# Designing a minibinder for a YCII-related domain

The target is a YCII-related domain-containing protein, and the sequence here may be one domain of it.

Target sequence: MKYLCQVWFDGTTLDVMTKEEKYKLDSDSLGYDRDLMASGNMIHAEALQSPSSAVTVRVRNGETSVTDGPFIETKEYLGGFILIEAKDLNDAIRIAAGIPLAKLGAIEVRPIYSFGPDV

The binder is a helical miniprotein of 90 residues.

Starting design: SEEEKDKLAREYIKEQIENLKEFLRLKKEGASIEELQKVVEKMEKIHDEMGELDLDDEFTGAAFKAEYAFVQGGSVEEAIEALEYLLANR

The predicted pose of the binder on its target:
Amino acid sequence: MKYLCQVWFDGTTLDVMTKEEKYKLDSDSLGYDRDLMASGNMIHAEALQSPSSAVTVRVRNGETSVTDGPFIETKEYLGGFILIEAKDLNDAIRIAAGIPLAKLGAIEVRPIYSFGPDV
Amino acid sequence: SEEEKDKLAREYIKEQIENLKEFLRLKKEGASIEELQKVVEKMEKIHDEMGELDLDDEFTGAAFKAEYAFVQGGSVEEAIEALEYLLANR
Repeated sequence: MKYLCQVWFDGTTLDVMTKEEKYKLDSDSLGYDRDLMASGNMIHAEALQSPSSAVTVRVRNGETSVTDGPFIETKEYLGGFILIEAKDLNDAIRIAAGIPLAKLGAIEVRPIYSFGPDV
Repeated sequence: SEEEKDKLAREYIKEQIENLKEFLRLKKEGASIEELQKVVEKMEKIHDEMGELDLDDEFTGAAFKAEYAFVQGGSVEEAIEALEYLLANR
């Protein structure tokens, strides 16, 4: 079953980290992603730019509006995602708990919607 | 020294290229999860040692970004090529 692990963190936490702590976080994140590739749990992962690079697009009555920034402005922001293959939700939670940023923020685990027969 | 740090960084990147090649070979051969994870441990050891020596410059930063692209939709072959290019053009 496929799960989206959404990585949320507080940018102010990263701002106060030392250069050494940021290096360790990046190194641990790469190592964990490689472990997931080795185990066959990794489907795809991306890190996102800061919310300052985001735009929000809406269409109402055939009219497009574009607003600078993310749709929801929060203290914590979406920093990236990992799409995984896992046995069940408990297995997905175990995988998410190993993501290094889980210690500094939160991982939102959401099952991927499956189209087709519901057998 | 800066000269000594540069030599160490080059050697670590060379070793990392060999680790990536080993990972690719083992994966193509259908090696076990445990065998693949041993190679991942070697790659992590390289990063730990680089972090202990504070080898944080533009060259080592570019090398790290090349490795990270591998896990973010790039191929292992592309990561190897990018690292080899960096060594050849330093």

The target's site combines a helical face, running from Lys19 to Ala38, with a strand segment from Ile43 to Glu46. In the starting design, binder helix 3 lies against the helical face. Its Phe64 rests on target Tyr23, Asp26, Ser27 and Leu30, its Tyr68 and Val71 also cover Leu30, and its Glu67 forms a salt bridge with target Arg34.

All structures and binding effects here come from computer modelling, not from measurement. Each mutant is made from, and compared with, the best design so far, called the template. Changes always refer to binder residues.

## The central helical face

After Phe64Tyr, Glu67Trp and Gln72Tyr, how well does this binder bind?

Prediction: Probably less well than before. The mutant has no reliable pose, so its new contacts are unknown. All three changes enlarge helix 3 side chains, and tryptophan cannot replace the salt bridge to target Arg34. Crowding or lost charge pairing could be responsible, but no single change can be blamed.

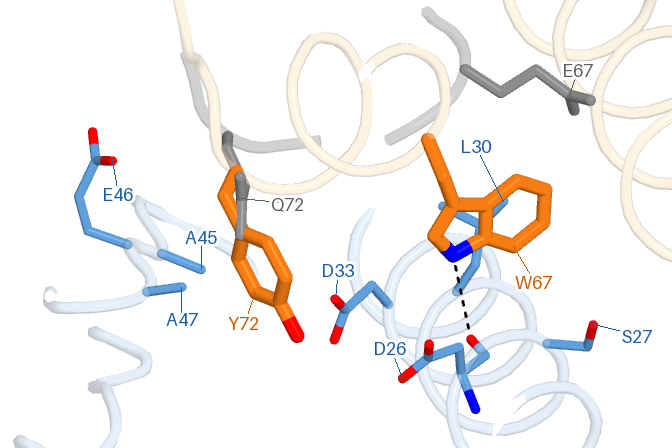
Gln72Tyr and Glu67Trp, with old side chains in gray, new ones in orange, and target residues including Leu30, Asp33 and Ala45 in blue. Only one of the repeated predictions is pictured each time, with dashes for its possible hydrogen bonds; only those that persist from model to model count as bonds in the text.

Compare the mutant carrying Val40Leu, Gly51His and Tyr68Ala with the template: which binds more tightly?

Prediction: The mutant, by a wide margin, and it becomes the template. On binder helix 2, Leu40 reaches target Arg34 and Met37, where valine had no steady contact. Binder His51 lies against target Glu20 and Tyr23 and hydrogen-bonds to Glu20, whereas glycine only grazed Tyr23. Binder Ala68 still meets target Leu30.

The pose also shifts: binder Asp48 takes over from His47 in hydrogen-bonding to target Tyr23, and binder Asp57 pairs with target Lys19. Longer side chains on one helix and a shorter one on the other may seat the binder better, though their effects cannot be separated.

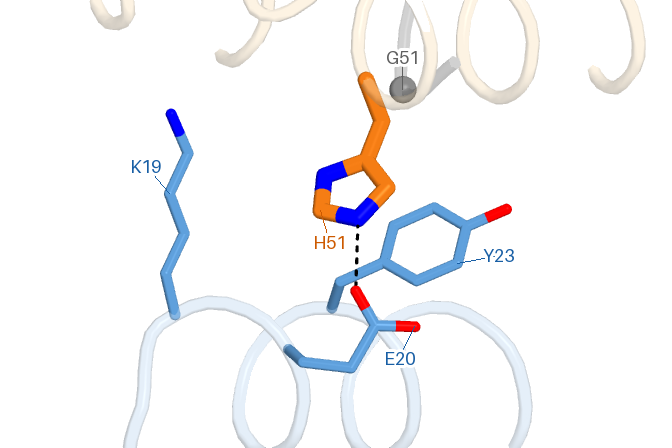
Gly51His beside target Lys19, Glu20 and Tyr23, with the old binder laid onto the new pose.

Does Ala68Val weaken binding?

Prediction: Yes, greatly. Alanine sits against target Leu30, while valine hardly reaches it, and binder Ile33 and Leu40 lose contact with target Ala38 and Met37, respectively. Since the starting pose accommodates tyrosine here, size alone is an incomplete explanation. Valine's branching near the backbone may suit the shifted helix 3 poorly.

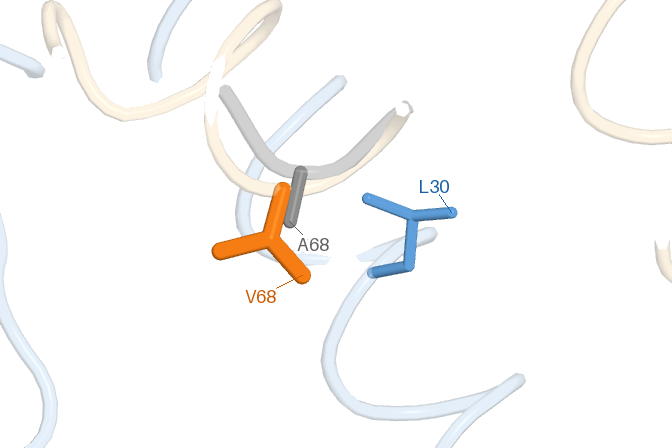
Ala68Val beside target Leu30.

Rank the combination of Glu44Tyr, Phe64Val and Gly74Thr against the template: which binds more strongly?

Prediction: The template, by far. Its Glu44 forms a salt bridge with target Arg34, its Phe64 covers target Asp26 and Leu30, and its Gly74 skims target His44. The mutant cannot be placed with confidence. Losing both a charge and a broad ring from their usual places is a plausible cause.

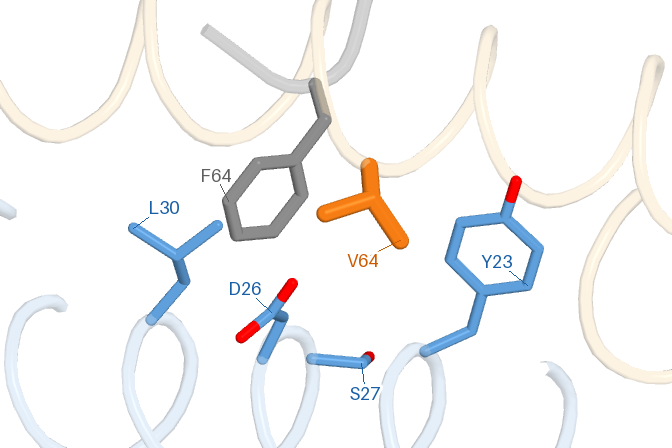
Phe64Val among target Tyr23, Asp26, Ser27 and Leu30.

Do His51Lys, Phe70Tyr and Gln72Tyr together do anything to binding?

Prediction: Yes, they weaken it sharply, and no dependable pose emerges. In the template, Phe70 only brushes target Met37, but His51 hydrogen-bonds to target Glu20, and Gln72 bonds to target Asp33 and pairs backbones with target Ala45. Disturbing these geometry-sensitive bonds may account for the loss.

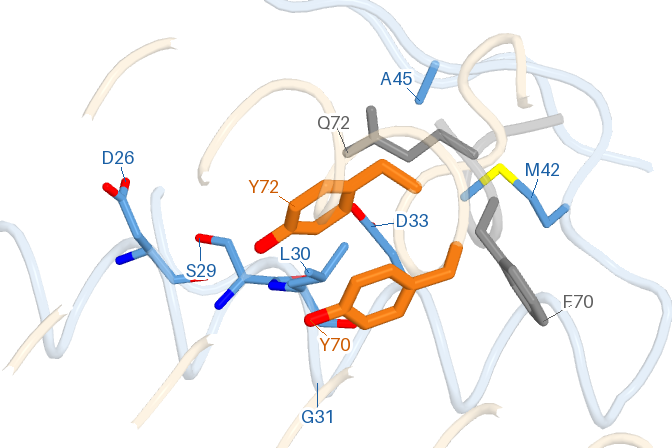
Gln72Tyr and Phe70Tyr near target Leu30, Asp33 and Ala45, with the mutant laid onto the template's pose.

After Glu67Tyr, how well does the binder bind?

Prediction: Probably far less well. Binder Glu67 lies against target Leu30, and the tyrosine mutant has no trustworthy pose. A rigid ring may not fit where a flexible acid does, even beside a hydrophobic residue.

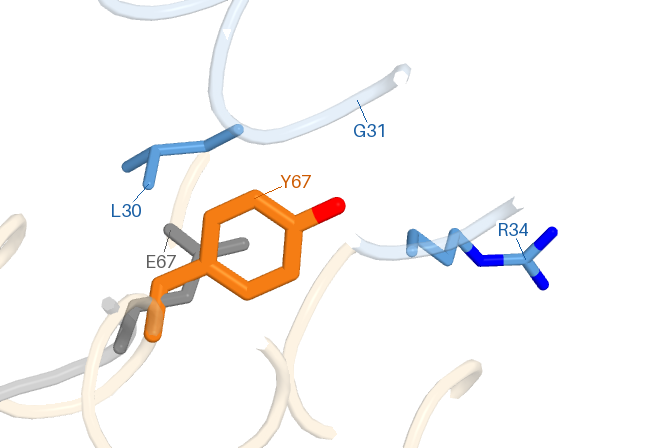
Glu67Tyr near target Leu30, Gly31 and Arg34.

## The two ends of the target helix

Compare the Asp54Trp mutant with the template: which binds more tightly?

Prediction: The template, by a large margin. Binder Asp54, in the loop between helices 2 and 3, forms a salt bridge with target Lys19. The mutant's placement is uncertain. Tryptophan removes the charge, but the trouble could instead be its bulky, hydrophobic ring in this loop.

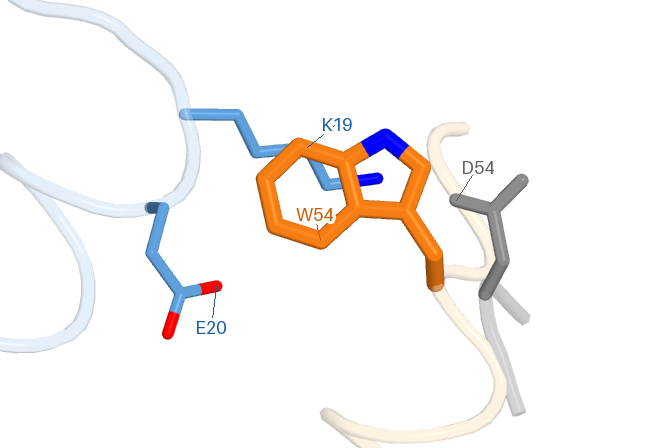
Asp54Trp near target Lys19 and Glu20, with the mutant laid onto the template's pose.

Does Asp48His weaken binding?

Prediction: No, binding looks unaffected, and the template keeps Asp48. Histidine preserves the hydrogen bond to target Tyr23 and adds packing against it. Binder Glu52, however, comes close to the similarly charged target Glu20, which may offset any gain.

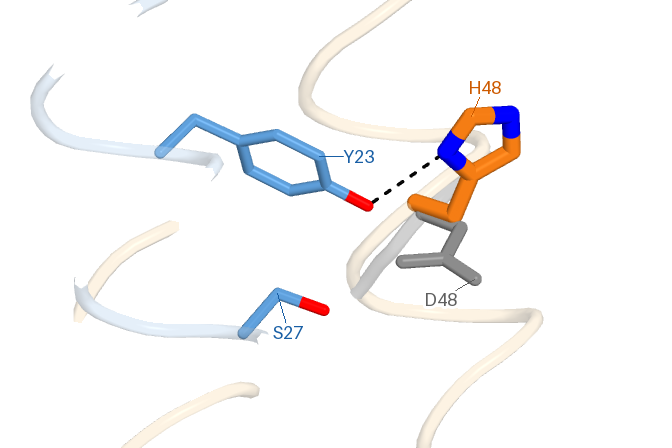
Asp48His beside target Tyr23 and Ser27.

Rank Glu41Asp against the template: which binds more strongly?

Prediction: The mutant appears stronger and becomes the template. On binder helix 2, Glu41 scarcely meets target Arg34, whereas Asp41 forms a salt bridge with it. The shorter acid may hold its charge in a better position. Farther along, binder His47 and Asp48 gain hydrogen bonds to target Tyr23, although His47 gives up its packing there.

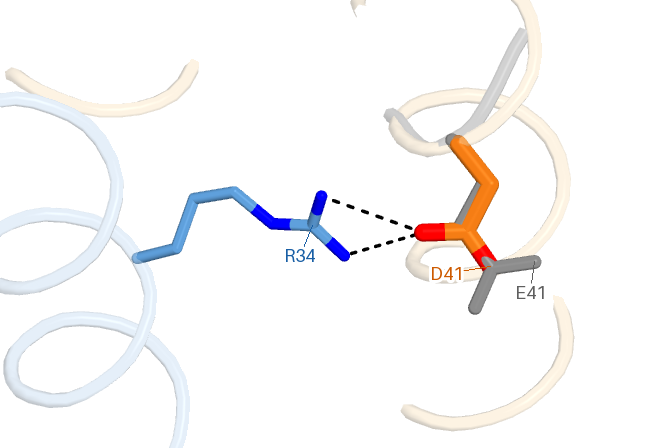
Glu41Asp beside target Arg34.

Do Ile33Tyr, Asp54Gln and Asp57Gln together affect binding at all?

Prediction: Yes, they weaken it. Binder Tyr33 touches target Met37 as well as Ala38, which isoleucine already reaches, but both glutamines give up salt bridges to target Lys19. Either the double loss of charge or the larger ring could be the cost.

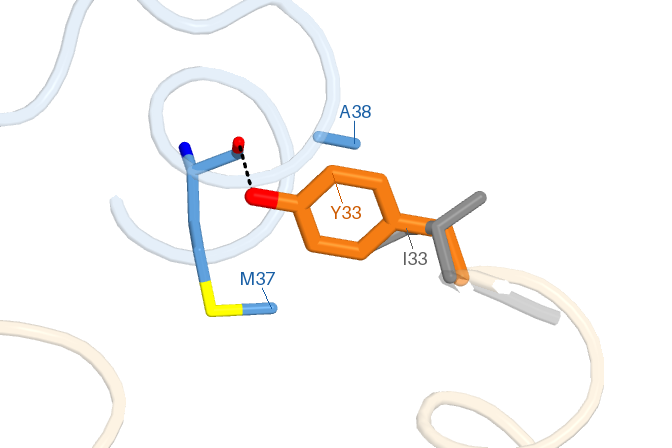
Ile33Tyr beside target Met37 and Ala38.

After Ala68Gly, Val71Ala and Gly73Asn, how well does the binder bind?

Prediction: Probably much less well, with no convincing pose. In the template, Ala68 lightly touches target Leu30, Val71 covers target Leu30, Asp33 and Arg34, and Gly73 makes a backbone hydrogen bond to target His44. Reduced packing, a looser helix or a strained loop could each contribute.

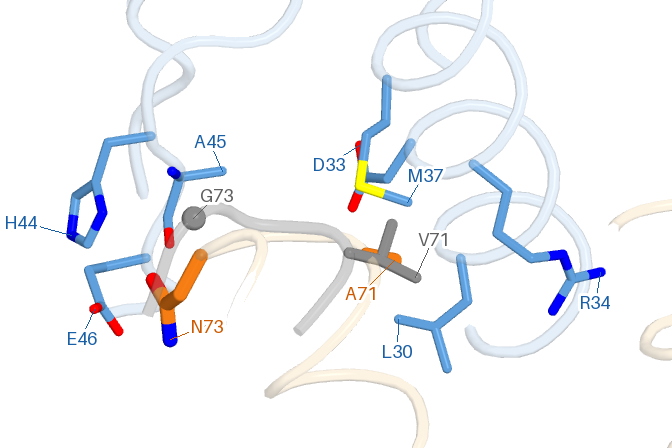
Val71Ala and Gly73Asn near target Leu30, Asp33, Arg34 and His44.

Compare the Asp57Ser mutant with the template: which binds more tightly?

Prediction: Neither; they look equivalent, and the template stands. Serine, early in binder helix 3, drops the salt bridge to target Lys19 and makes no lasting contact. That bridge seems dispensable, perhaps because binder Asp54 can pair with the same lysine.

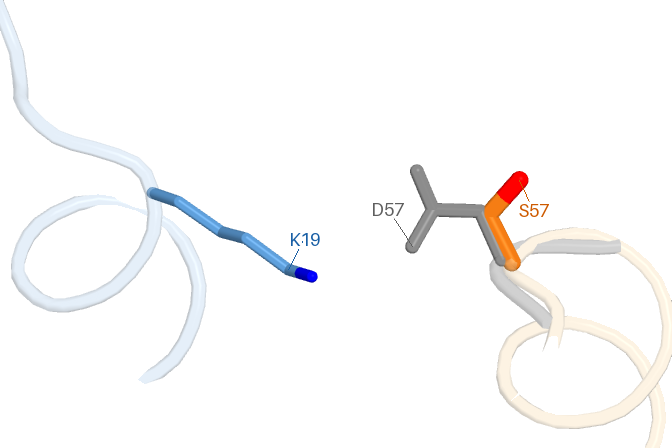
Asp57Ser near target Lys19.

Do Gln37Met, Asp48His and Glu84Gln together weaken binding?

Prediction: No, binding looks unchanged, and none is carried forward. Binder Met37 trades glutamine's hydrogen bond to target Arg34 for packing. Binder His48 retains only the backbone hydrogen bond to target Tyr23, and binder Ala68 settles against target Leu30. Position 84, on helix 4, has no steady contact either way. Small gains and losses may cancel.

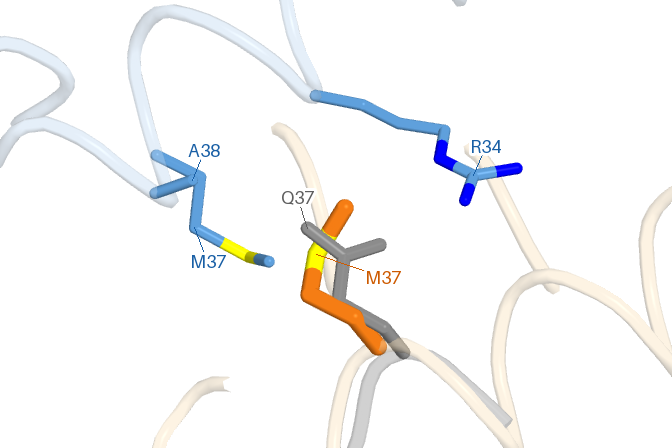
Gln37Met beside target Arg34, Met37 and Ala38.

Rank Leu40Glu against the template: which binds more strongly?

Prediction: The template binds much more strongly. Binder Leu40 nestles against target Arg34 and Met37, while the glutamate mutant finds no reliable pose. Despite the nearby positive charge, this spot appears to call for a hydrophobic side chain, since burying a carboxylate beside methionine is costly.

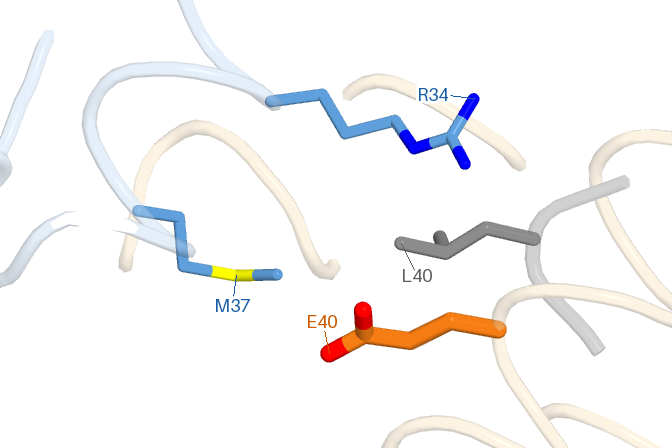
Leu40Glu beside target Arg34 and Met37.

Does Asp57Asn do anything to binding at all?

Prediction: Yes, it weakens it severely. The bridge to target Lys19 disappears, as do binder Asp41's bridge to target Arg34 and hydrogen bonds from binder His47 and Asp48 to target Tyr23. Binder Phe23 and Gln37 gain contacts with target Met37 and Asp35, respectively. Serine loses the Lys19 bridge harmlessly, so the wider rearrangement is the likelier cause. The contacts do not explain why asparagine triggers it.

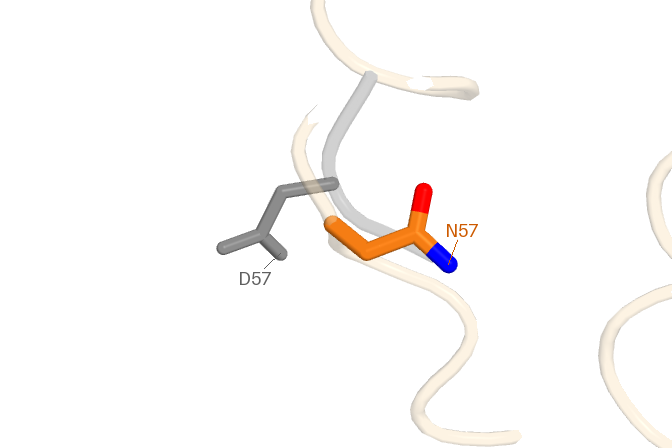
Asp57Asn, with the old binder laid onto the new pose and no target residue near enough to draw.

After Asp54Lys, how well does the binder bind?

Prediction: Probably about as well as before, so the template keeps Asp54. Lysine makes no steady contact, and target Lys19 loses both this salt bridge and its packing with binder His51. Tolerance of a reversed charge suggests that tryptophan's problem here is its shape or hydrophobicity.

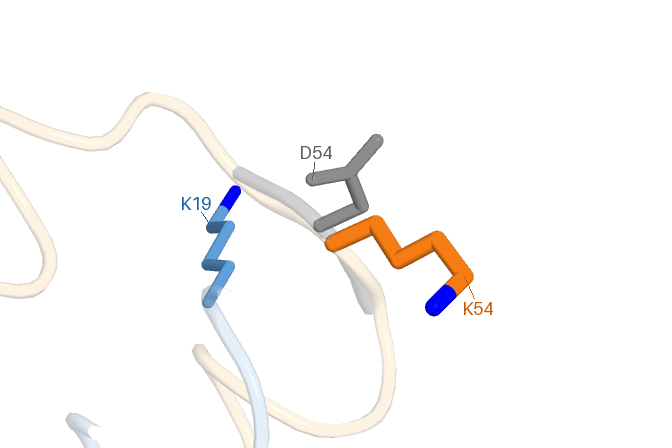
Asp54Lys near target Lys19.

## The Leu30 patch and the neighbouring strand

Compare the Phe64His mutant with the template: which binds more tightly?

Prediction: The template, by a long way. Binder Phe64 spans target Tyr23, Asp26, Ser27 and Leu30, and with histidine the pose becomes uncertain. A smaller, more polar ring probably covers this patch less effectively.

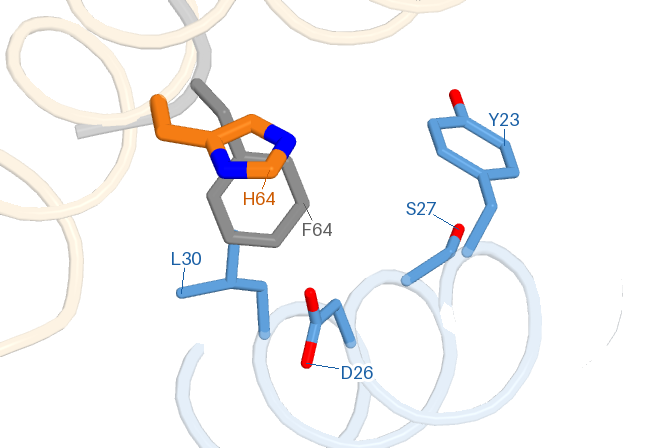
Phe64His among target Tyr23, Asp26, Ser27 and Leu30.

Does Gly74Gln weaken binding?

Prediction: No, it strengthens it, and this mutant becomes the template. In the loop after binder helix 3, glycine only grazes target His44. Glutamine hydrogen-bonds to the backbone of target Ala45 and both bonds to and rests against target Glu46. Its long polar side chain seems to outweigh the loss of binder Gln72's backbone hydrogen bond to target His44.

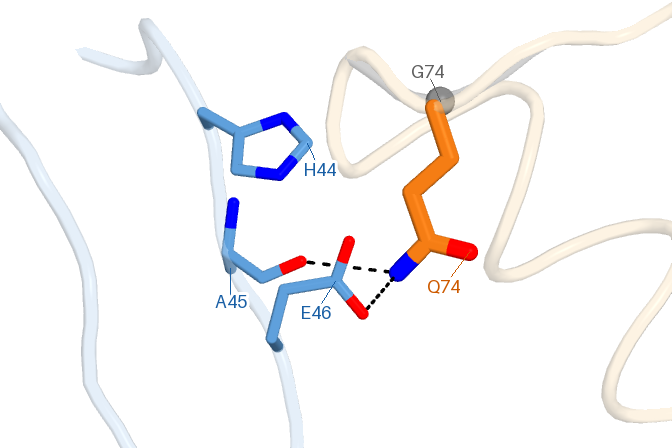
Gly74Gln beside target His44, Ala45 and Glu46.

Rank the combination of Leu40Phe, His51Val and Gln72Ile against the template: which binds more strongly?

Prediction: The template is far stronger, and the mutant has no dependable pose. Valine and isoleucine cannot reproduce the side-chain hydrogen bonds to target Glu20 and Asp33, and phenylalanine may crowd target Arg34 and Met37, where leucine fits. Each change's share is unknown.

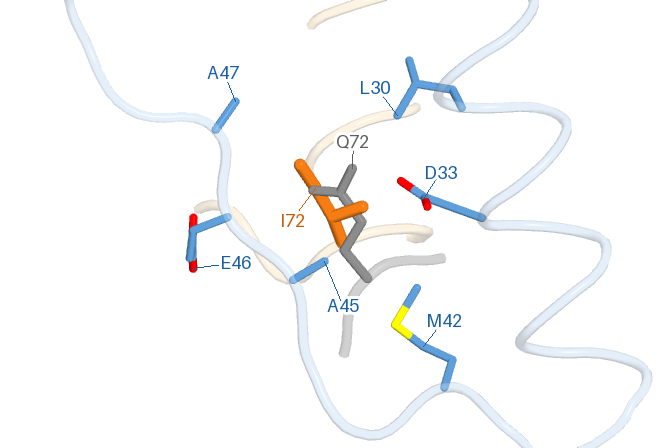
Gln72Ile near target Leu30, Asp33, Met42 and Ala45.

## The whole interface

The best design overall carries Val40Leu, Glu41Asp, Gly51His, Tyr68Ala and Gly74Gln, and is predicted to bind far better than the starting design.

Final design: SEEEKDKLAREYIKEQIENLKEFLRLKKEGASIEELQKVLDKMEKIHDEMHELDLDDEFTGAAFKAEAAFVQGQSVEEAIEALEYLLANR

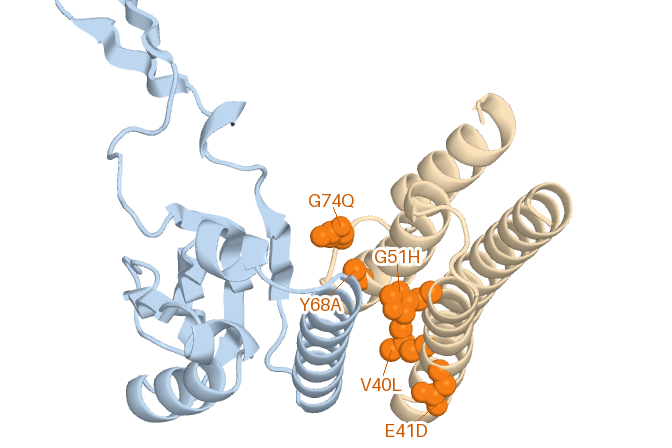
The final complex, with the target in pale blue, the binder in pale orange, and side chains that differ from the start as orange spheres.

The predictions favor a closely fitted hydrophobic center: binder Phe64 and Val71 over target Leu30, a small alanine at 68, and Leu40 against target Arg34 and Met37. Around it, they favor acids at binder positions 41, 44 and 67 to meet target Arg34, with aspartate preferred at 41. They also favor hydrogen-bonding side chains on both flanks: binder His47, Asp48 and His51 toward target Tyr23 and Glu20, and binder Gln72 and Gln74 toward target Asp33 and the strand. Single changes support the choices at 40, 41, 64, 67, 68 and 74, while the rest lean on modelled contacts or combined changes.

The predictions tolerate histidine at binder position 48, lysine at 54 and serine at 57, so neither bridge to target Lys19 looks essential alone. They weigh against an acid at 40, a polar histidine ring at 64, tyrosine at 67, valine at 68, tryptophan at 54 and asparagine at 57.